# Fitting a minibinder to a RimI-like acetylase

A tryptophan sits on a strand of the target, a ribosomal protein S18 acetylase RimI-like enzyme from Paenibacillus, in a site it shares with leucines, arginines and aspartates. An 84-residue minibinder meets this surface with two helices and a loop. All structures and effects on binding described here are computed rather than measured, so they may be mistaken.

Target sequence: MALRIYTLQTLQETALWREAFAKGGLDRPIGYYADCFEANRGGTRITVLAEADGAIAGCGHVLKASGYALFREAGIAEVNDLNVLPEFRRRGVGGRLLDELEAIASRRYAPIGLGVGLDASYVPAQRMYANRGYGPDDRGLRLVRAPVEPGGLDRTADRLLYWAKALSAK

Starting binder: MYKHPLQDPDLTPEERYYLFKLQLMIIRHVAKIGRNTDDPEIRRAAKEIVRELFEALMGTGLEYGDFLEAYDEITRYAYNEPDN

Co-folded model of the target and the binder:
């Protein structure tokens, strides 16, 4: 599998992303992709896309101003909406996306954090994050809601535990 | 198809043990948040989450003697301490 990770920069890339996620069953509300493009252009969000064998396979983002108040107050950037299309799962795409997001964050924001879903379906993600040094923040439980996302109507997780990681400044 | 990810037959014994330990760490972390919060909604929710996650973990049928103190701590928090 030939895998390329790149930062979202154009409307054409945004359109390809939307088409792939629609076909893959992970489509977002109609305004989501445009909002992400505008946030990328405005510098408040960095979106990376994974392309496997010429097809969009996944996405992930870094938010400078986290939707989680305690991260925002502490200056912790948030990795958000890390998704791999079903046909590309369990092939290392999620890890490669996270590698790039961490590299971006270490150059611009460090430290970095994320919300971890608590349901059993999230155990593989929990493993990946723990293996990469993400860990407990005593103030980190967020009740209630699906993840907060641009245009976010996707209700995939109700309960998040926020984990953080200090990144090297090198 | 398996009901809990720890029941995946493709896991090695070492991977399964690591994931089990990770699940206990997460449960204990939620319990710590619940004990330390000033928010009664968070306190109540943390206890409910610990109960749910611990029951799911024990329901896998996996047993490791290494974590007896963790089991005891979680049980006291989830079932023997007041919600408020």
């Amino acid at each position: 599998m030939a895998l390329r990770i790149y930062t979202l920069q154009t409307l054409q890339e945004t359109a390809l992303w939307r088409e792939a996620f629609a076909k893959g069953g992970l489509d977002r509300p109609i305004g989501y992709y445009a909002d992400c493009f505008e946030a990328n252009r405005g510098g408040t969000r960095i979106t990376v896309l994974a392309e496997a064998d010429g097809a969009i396979a996944g996405c992930g983002h870094v938010l400078k101003a986290s939707g989680y108040a305690l991260f925002r107050e502490a200056g912790i950037a948030e990795v958000n909406d890390l998704n791999v299309l079903p046909e590309f799962r369990r092939r290392g795409v999620g890890g490669r996306l996270l590698d790039e997001l961490e590299a971006i964050a270490s150059r611009r924001y460090a430290p970095i954090g994320l919300g971890v879903g608590l349901d059993a379906s999230y155990v593989p993600a929990q493993r990946m994050y723990a293996n990469r040094g993400y860990g407990p923040d005593d103030r980190g439980l967020r009740l209630v809601r699906a993840p907060v996302e641009p245009g976010g109507l996707d209700r995939t997780a109700d309960r998040l535990l926020y984990w953080a990681k200090a990144l090297s400044a090198k | 198809m398996y009901k809990h990810p720890l029941q995946d037959p493709d896991l090695t014994p070492e991977e399964r043990y690591y994931l089990f330990k990770l699940q206990l760490m997460i449960i204990r972390h939620v319990a710590k948040i619940g004990r330390n919060t000033d928010d009664p909604e968070i306190r109540r929710a943390a206890k409910e989450i610990v109960r749910e996650l611990f029951e799911a973990l024990m329901g896998t049928g996996l047993e490791y003697g290494d974590f007896l103190e963790a089991y005891d701590e979680i049980t006291r928090y989830a079932y023997n301490e007041p919600d408020n």

Every edit is in the binder, and every residue numbered above 100, including that tryptophan, W163, belongs to the target.

## The first helix and the loop before it

Step 1. What do M1P, Y18E and I26V do to the starting design?

Prediction: Predicted affinity increases, and all three edits carry forward. The smaller V26 stays against target W163 but gives up Q126. E18 loses the tyrosine's hydrogen bond to N131, and position 1 has no lasting contact either way. Elsewhere, binder P5 gains P124 and Q23 gains V123. The helix may settle more comfortably, though no single edit can take the credit.

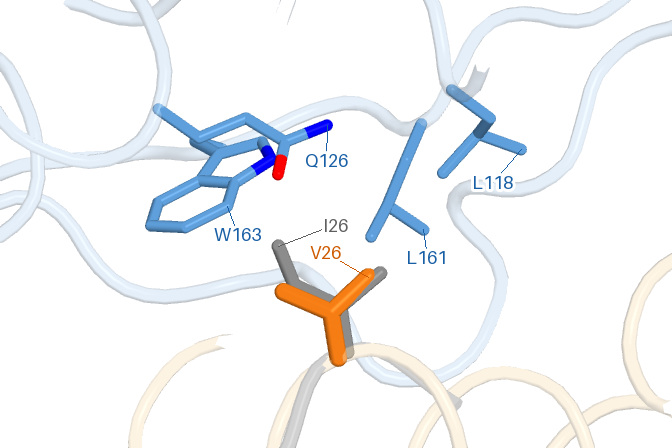
I26V, with the old side chain gray, the new one orange, and target L118, Q126, L161 and W163 blue. The close-ups each come from a single predicted structure, whose polar contacts are dashed; the text goes by what most predictions agree on, which may be fewer bonds.

Step 2. How do H4F, L19F and I33L compare with the best design so far?

Prediction: Together they are predicted to weaken binding greatly. F4 rests on target A120, which histidine only grazed, F19 keeps V123 and R127, and L33 trades D138 for G140 while retaining L141. Binder P5 loses A120 and L53 loses L118. The new shapes may disturb the wider fit.

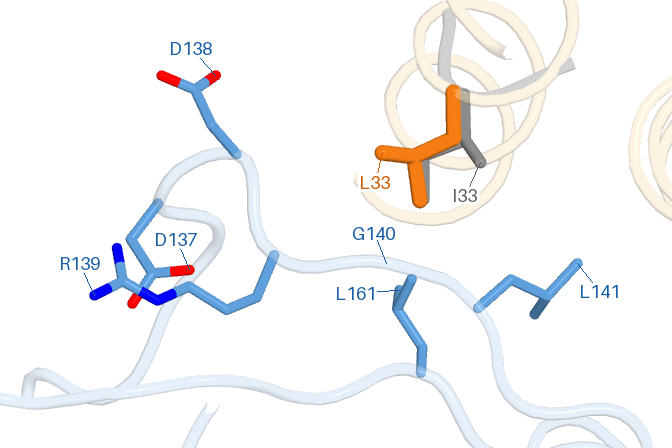
I33L beside target D138, G140 and L141.

Step 3. What happens with V26N?

Prediction: Predicted affinity is much lower. Asparagine forms a hydrogen bond to target Q126 but leaves W163, and contacts of binder L22 with R127, I33 with D138 and I49 with L118 disappear. A polar amide seems a poor replacement for a nonpolar group against the tryptophan ring.

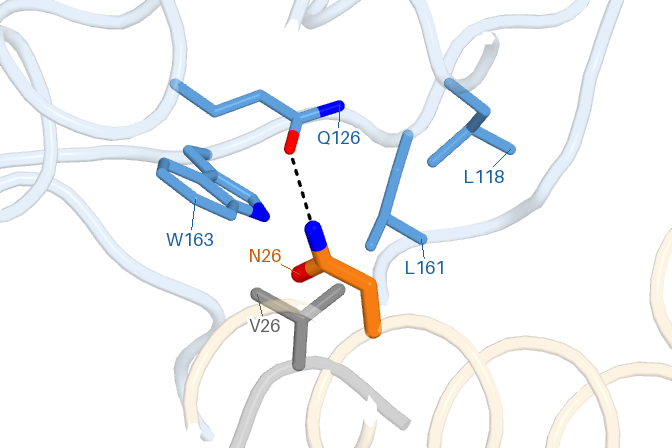
V26N near target Q126 and W163.

Step 4. Does R16L change anything?

Prediction: Predicted affinity decreases, so R16 stays. Neither arginine nor leucine makes a lasting contact with the target from this spot on the first helix, and the contacts do not explain the result.

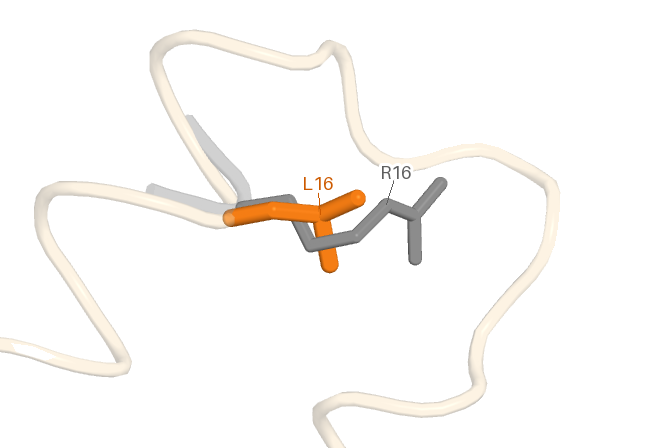
R16L, with no target residue near enough to draw.

## The second helix and the target's strands

Step 5. How does the binder fare with I49H?

Prediction: Its predicted affinity is lower. Isoleucine lies against target L118, L141 and R159. Histidine keeps L118 and R159, even adding a hydrogen bond to the arginine, but loses L141. Binder E52 also loses its salt bridge to R159, and P5 parts from P124. The new bond apparently fails to repay the lost packing and charge pairing.

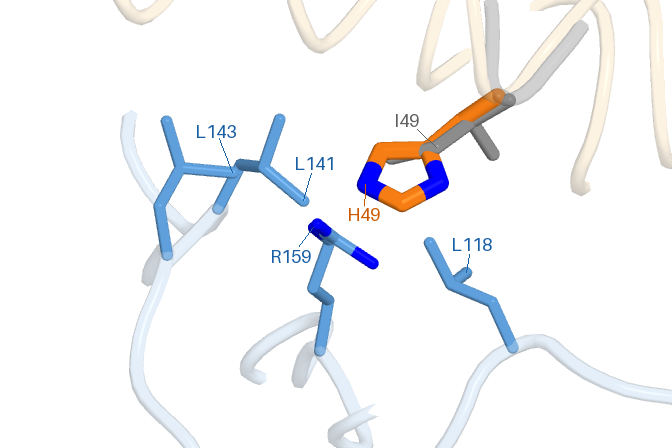
I49H among target L118, L141, L143 and R159.

Step 6. What comes of combining A45L, E52K and L53I?

Prediction: Predicted affinity decreases sharply. L45 reaches target R159 as well as L143, K52 touches T156 in place of the salt bridge to R159, and I53 almost lets go of L118. Binder I33 loses D138 too. Reversing a charge beside an arginine is a plausible cost, but it cannot be separated from the packing changes.

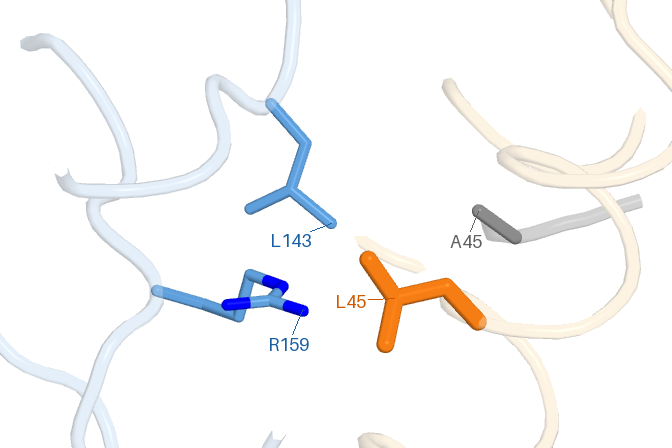
A45L next to target L143 and R159.

## The binder's loop and the target's loop

Step 7. What is the effect of P5W?

Prediction: This edit is predicted to weaken binding substantially. In the binder's loop, proline nestles against target A120, V123 and P124. Tryptophan retains A120 and V123 but misses P124, and binder I33 loses D138. Proline's compact ring and restricted backbone may suit this target helix better than a broad aromatic group does.

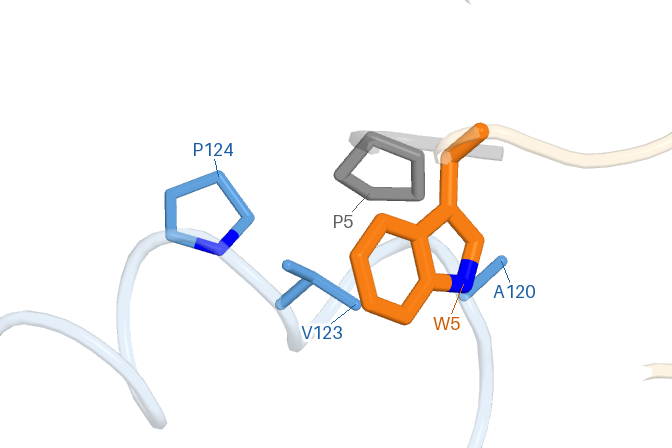
P5W beside target A120, V123 and P124.

Step 8. How do P5F, I33R and E52Q work together?

Prediction: Predicted affinity is far lower. F5 holds only V123 of proline's target partners, R33 keeps L141 but loses D138, and neutral Q52 gives up the salt bridge to R159. Binder L19 and I49 also come away from V123 and L141, respectively. With losses spread across the interface, no one edit can be blamed.

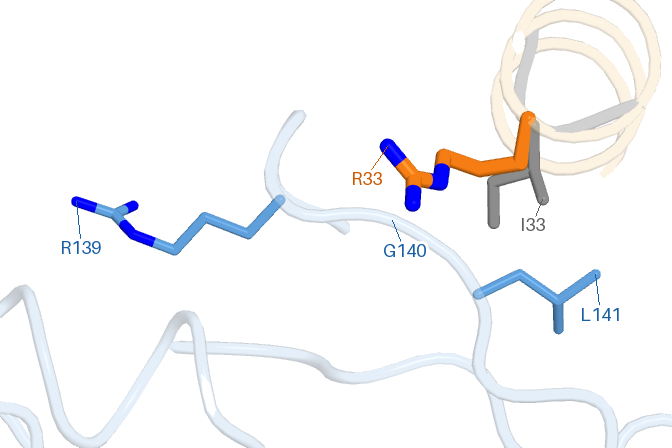
I33R near target R139, G140 and L141, with the old binder laid onto the new pose.

Step 9. What does H29I do?

Prediction: It is predicted to strengthen binding, and it joins the best design so far. Histidine touches target P136 and forms a hydrogen bond to the backbone of D137. Isoleucine sacrifices that bond but lies against P136, D138 and L161. Nonpolar packing between the target's loop and strand appears to be worth more here than the polar contact. Meanwhile, target L141 gains binder I42 as a partner and loses I49.

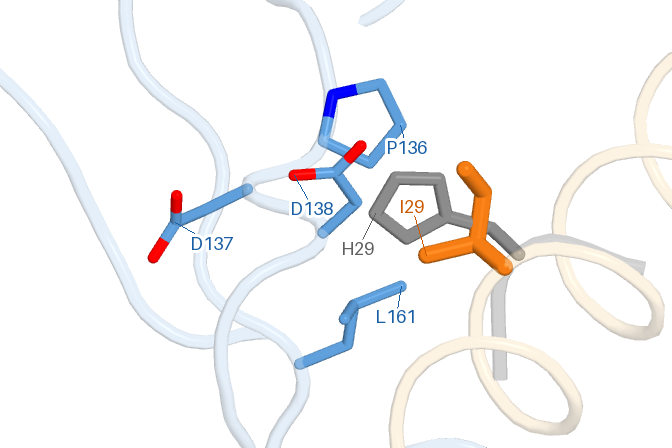
H29I among target P136, D137, D138 and L161.

## Around target R159 and L141

Step 10. Does E48Q make a difference?

Prediction: Predicted affinity is about the same, and the edit is not kept. Glutamate has no stable target partner, and glutamine only brushes R159. This position on the second helix seems peripheral enough that its charge matters little.

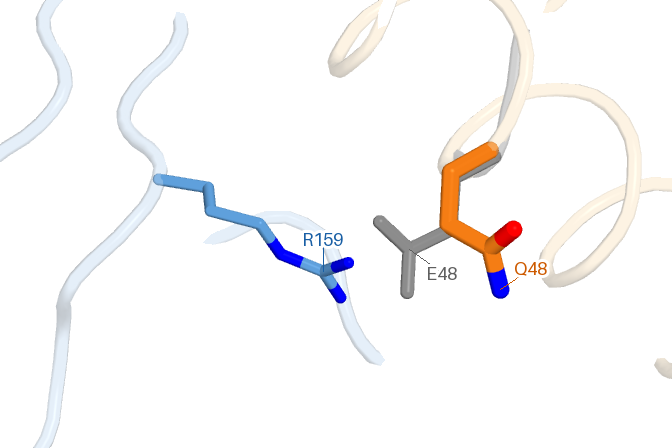
E48Q near target R159.

Step 11. How does I33M fare?

Prediction: Predicted affinity decreases. In the best design so far, I33 fits along the target loop from D138 through L141. Methionine reaches L161 but drops R139, while binder E41 loses its packing against L143 and I42 loses L141. A longer, more flexible chain may support this loop less well than isoleucine does.

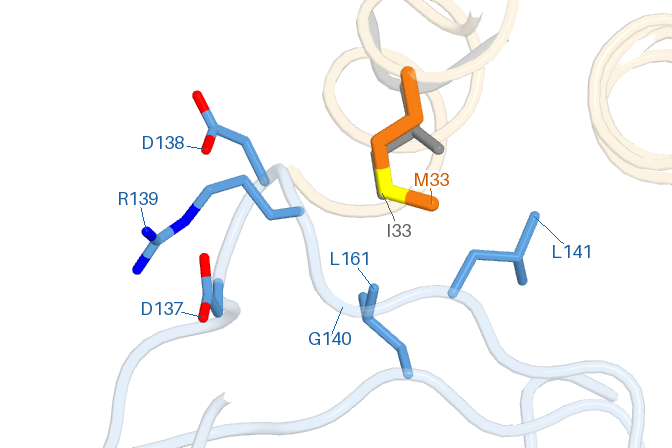
I33M beside target D138, R139, G140, L141 and L161.

Step 12. What about I33H at the same position?

Prediction: Histidine is predicted to weaken binding. It touches target L141 and L143, abandoning isoleucine's contacts with D138, R139 and G140. Packing of binder L22 against R127, I29 against D138 and E41 against L143 also goes. The flat, polar ring probably matches the loop's contour poorly.

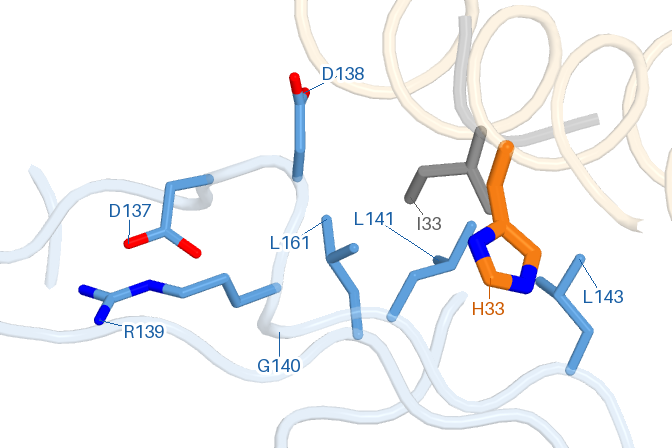
I33H near target D138, G140, L141 and L143.

## Charged and nonpolar contacts along both helices

Step 13. What follows from E15W, Q23N and E48V?

Prediction: Predicted affinity is much lower. W15 leans on target R127 but cannot replace glutamate's salt bridge. N23, shorter than glutamine, loses the hydrogen bond to Q126 and scarcely reaches V123, while position 48 still has no regular partner. Binder L19, K32 and A45 lose packing as well. The missing polar links may matter, although neither loss is tested alone.

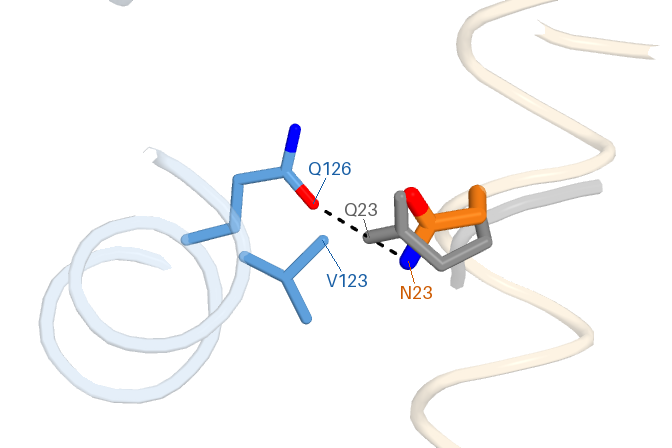
Q23N beside target V123 and Q126.

Step 14. How does the design respond to H4F, L19Y and K32Y?

Prediction: The combination is predicted to weaken binding severely. Beforehand, H4 skims target A120 and V123, L19 rests on V123 and R127, and K32 forms a salt bridge with D138. The variant cannot be placed reliably, so its contacts are unknown. Added aromatic bulk and the loss of lysine's charge are possible causes.

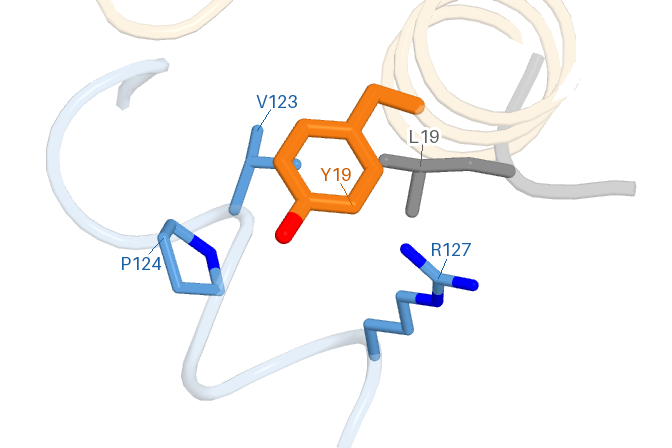
L19Y near target V123, P124 and R127.

Step 15. What do I29K, V30R and I33V do together?

Prediction: Predicted affinity decreases steeply. In the best design so far, I29 meets target P136, D138 and L161, V30 covers L118 and L141, and I33 follows the adjoining loop. No dependable bound arrangement emerges for the variant. Burying long, charged side chains against leucines would probably be costly, and the smaller V33 may contribute too.

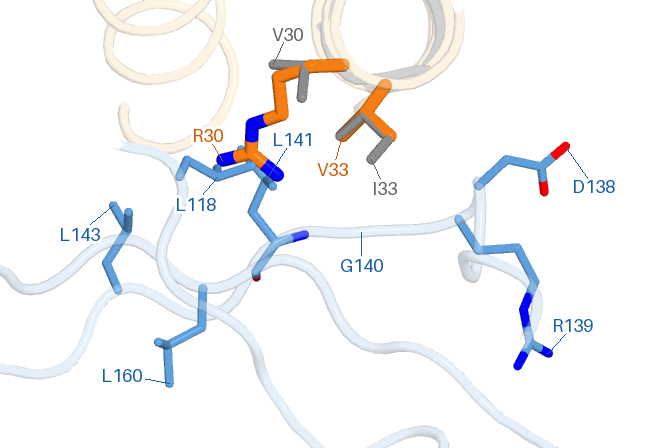
I33V and V30R near target L118, D138 and L141, with the variant laid onto the earlier design's pose.

Step 16. What is the effect of E41D?

Prediction: Predicted affinity is essentially unchanged, and E41 stays. Glutamate lies against target L143 and forms a salt bridge with R145. The shorter aspartate loses that bridge and only grazes L143, which suggests that these contacts add little overall.

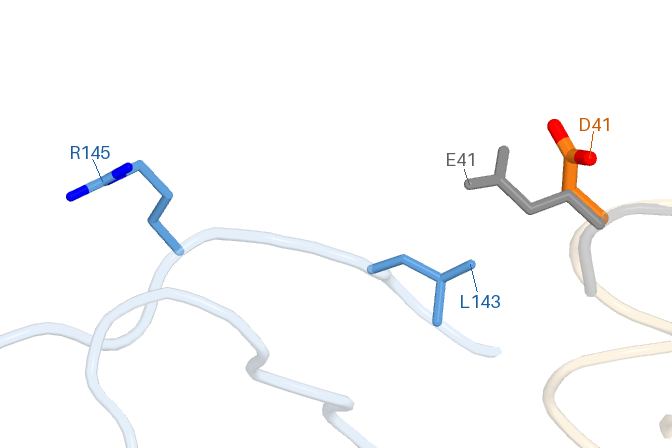
E41D beside target L143 and R145.

## The whole interface

The best design overall comes from step 9 and carries M1P, Y18E, I26V and H29I. Its predicted affinity is far higher than that of the starting design, and its interface is modelled with confidence.

Final binder: PYKHPLQDPDLTPEERYELFKLQLMVIRIVAKIGRNTDDPEIRRAAKEIVRELFEALMGTGLEYGDFLEAYDEITRYAYNEPDN

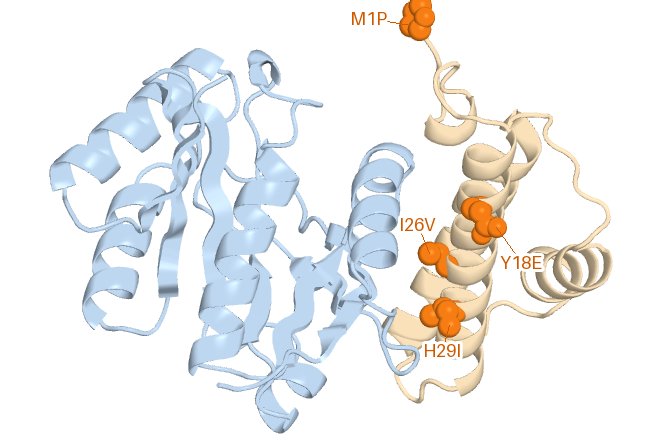
The final complex, with the target pale blue, the binder pale orange and the side chains changed by M1P, Y18E, I26V and H29I as orange spheres.

What does this target want from a binder? The predictions favor a core of modestly sized nonpolar side chains: binder V26 against target W163, I29 between P136 and L161, V30 over L118 and L141, and I33 along the loop from D138 to L141. They also favor proline at position 5, against the target's helix, and isoleucine at 49, against L118 and R159.

Around that core, the favored design pairs binder E15 with R127, K32 with D138 and E52 with R159, and Q23 forms a hydrogen bond to Q126. These positions are edited only in combinations, so their individual worth is uncertain. Positions 41 and 48 tolerate conservative edits, while arginine is preferred over leucine at 16 despite lacking a target partner.

The predictions argue against polar or charged groups in the core, even when they offer a hydrogen bond, against bulky aromatics at position 5, and against reshaping the isoleucine at 33.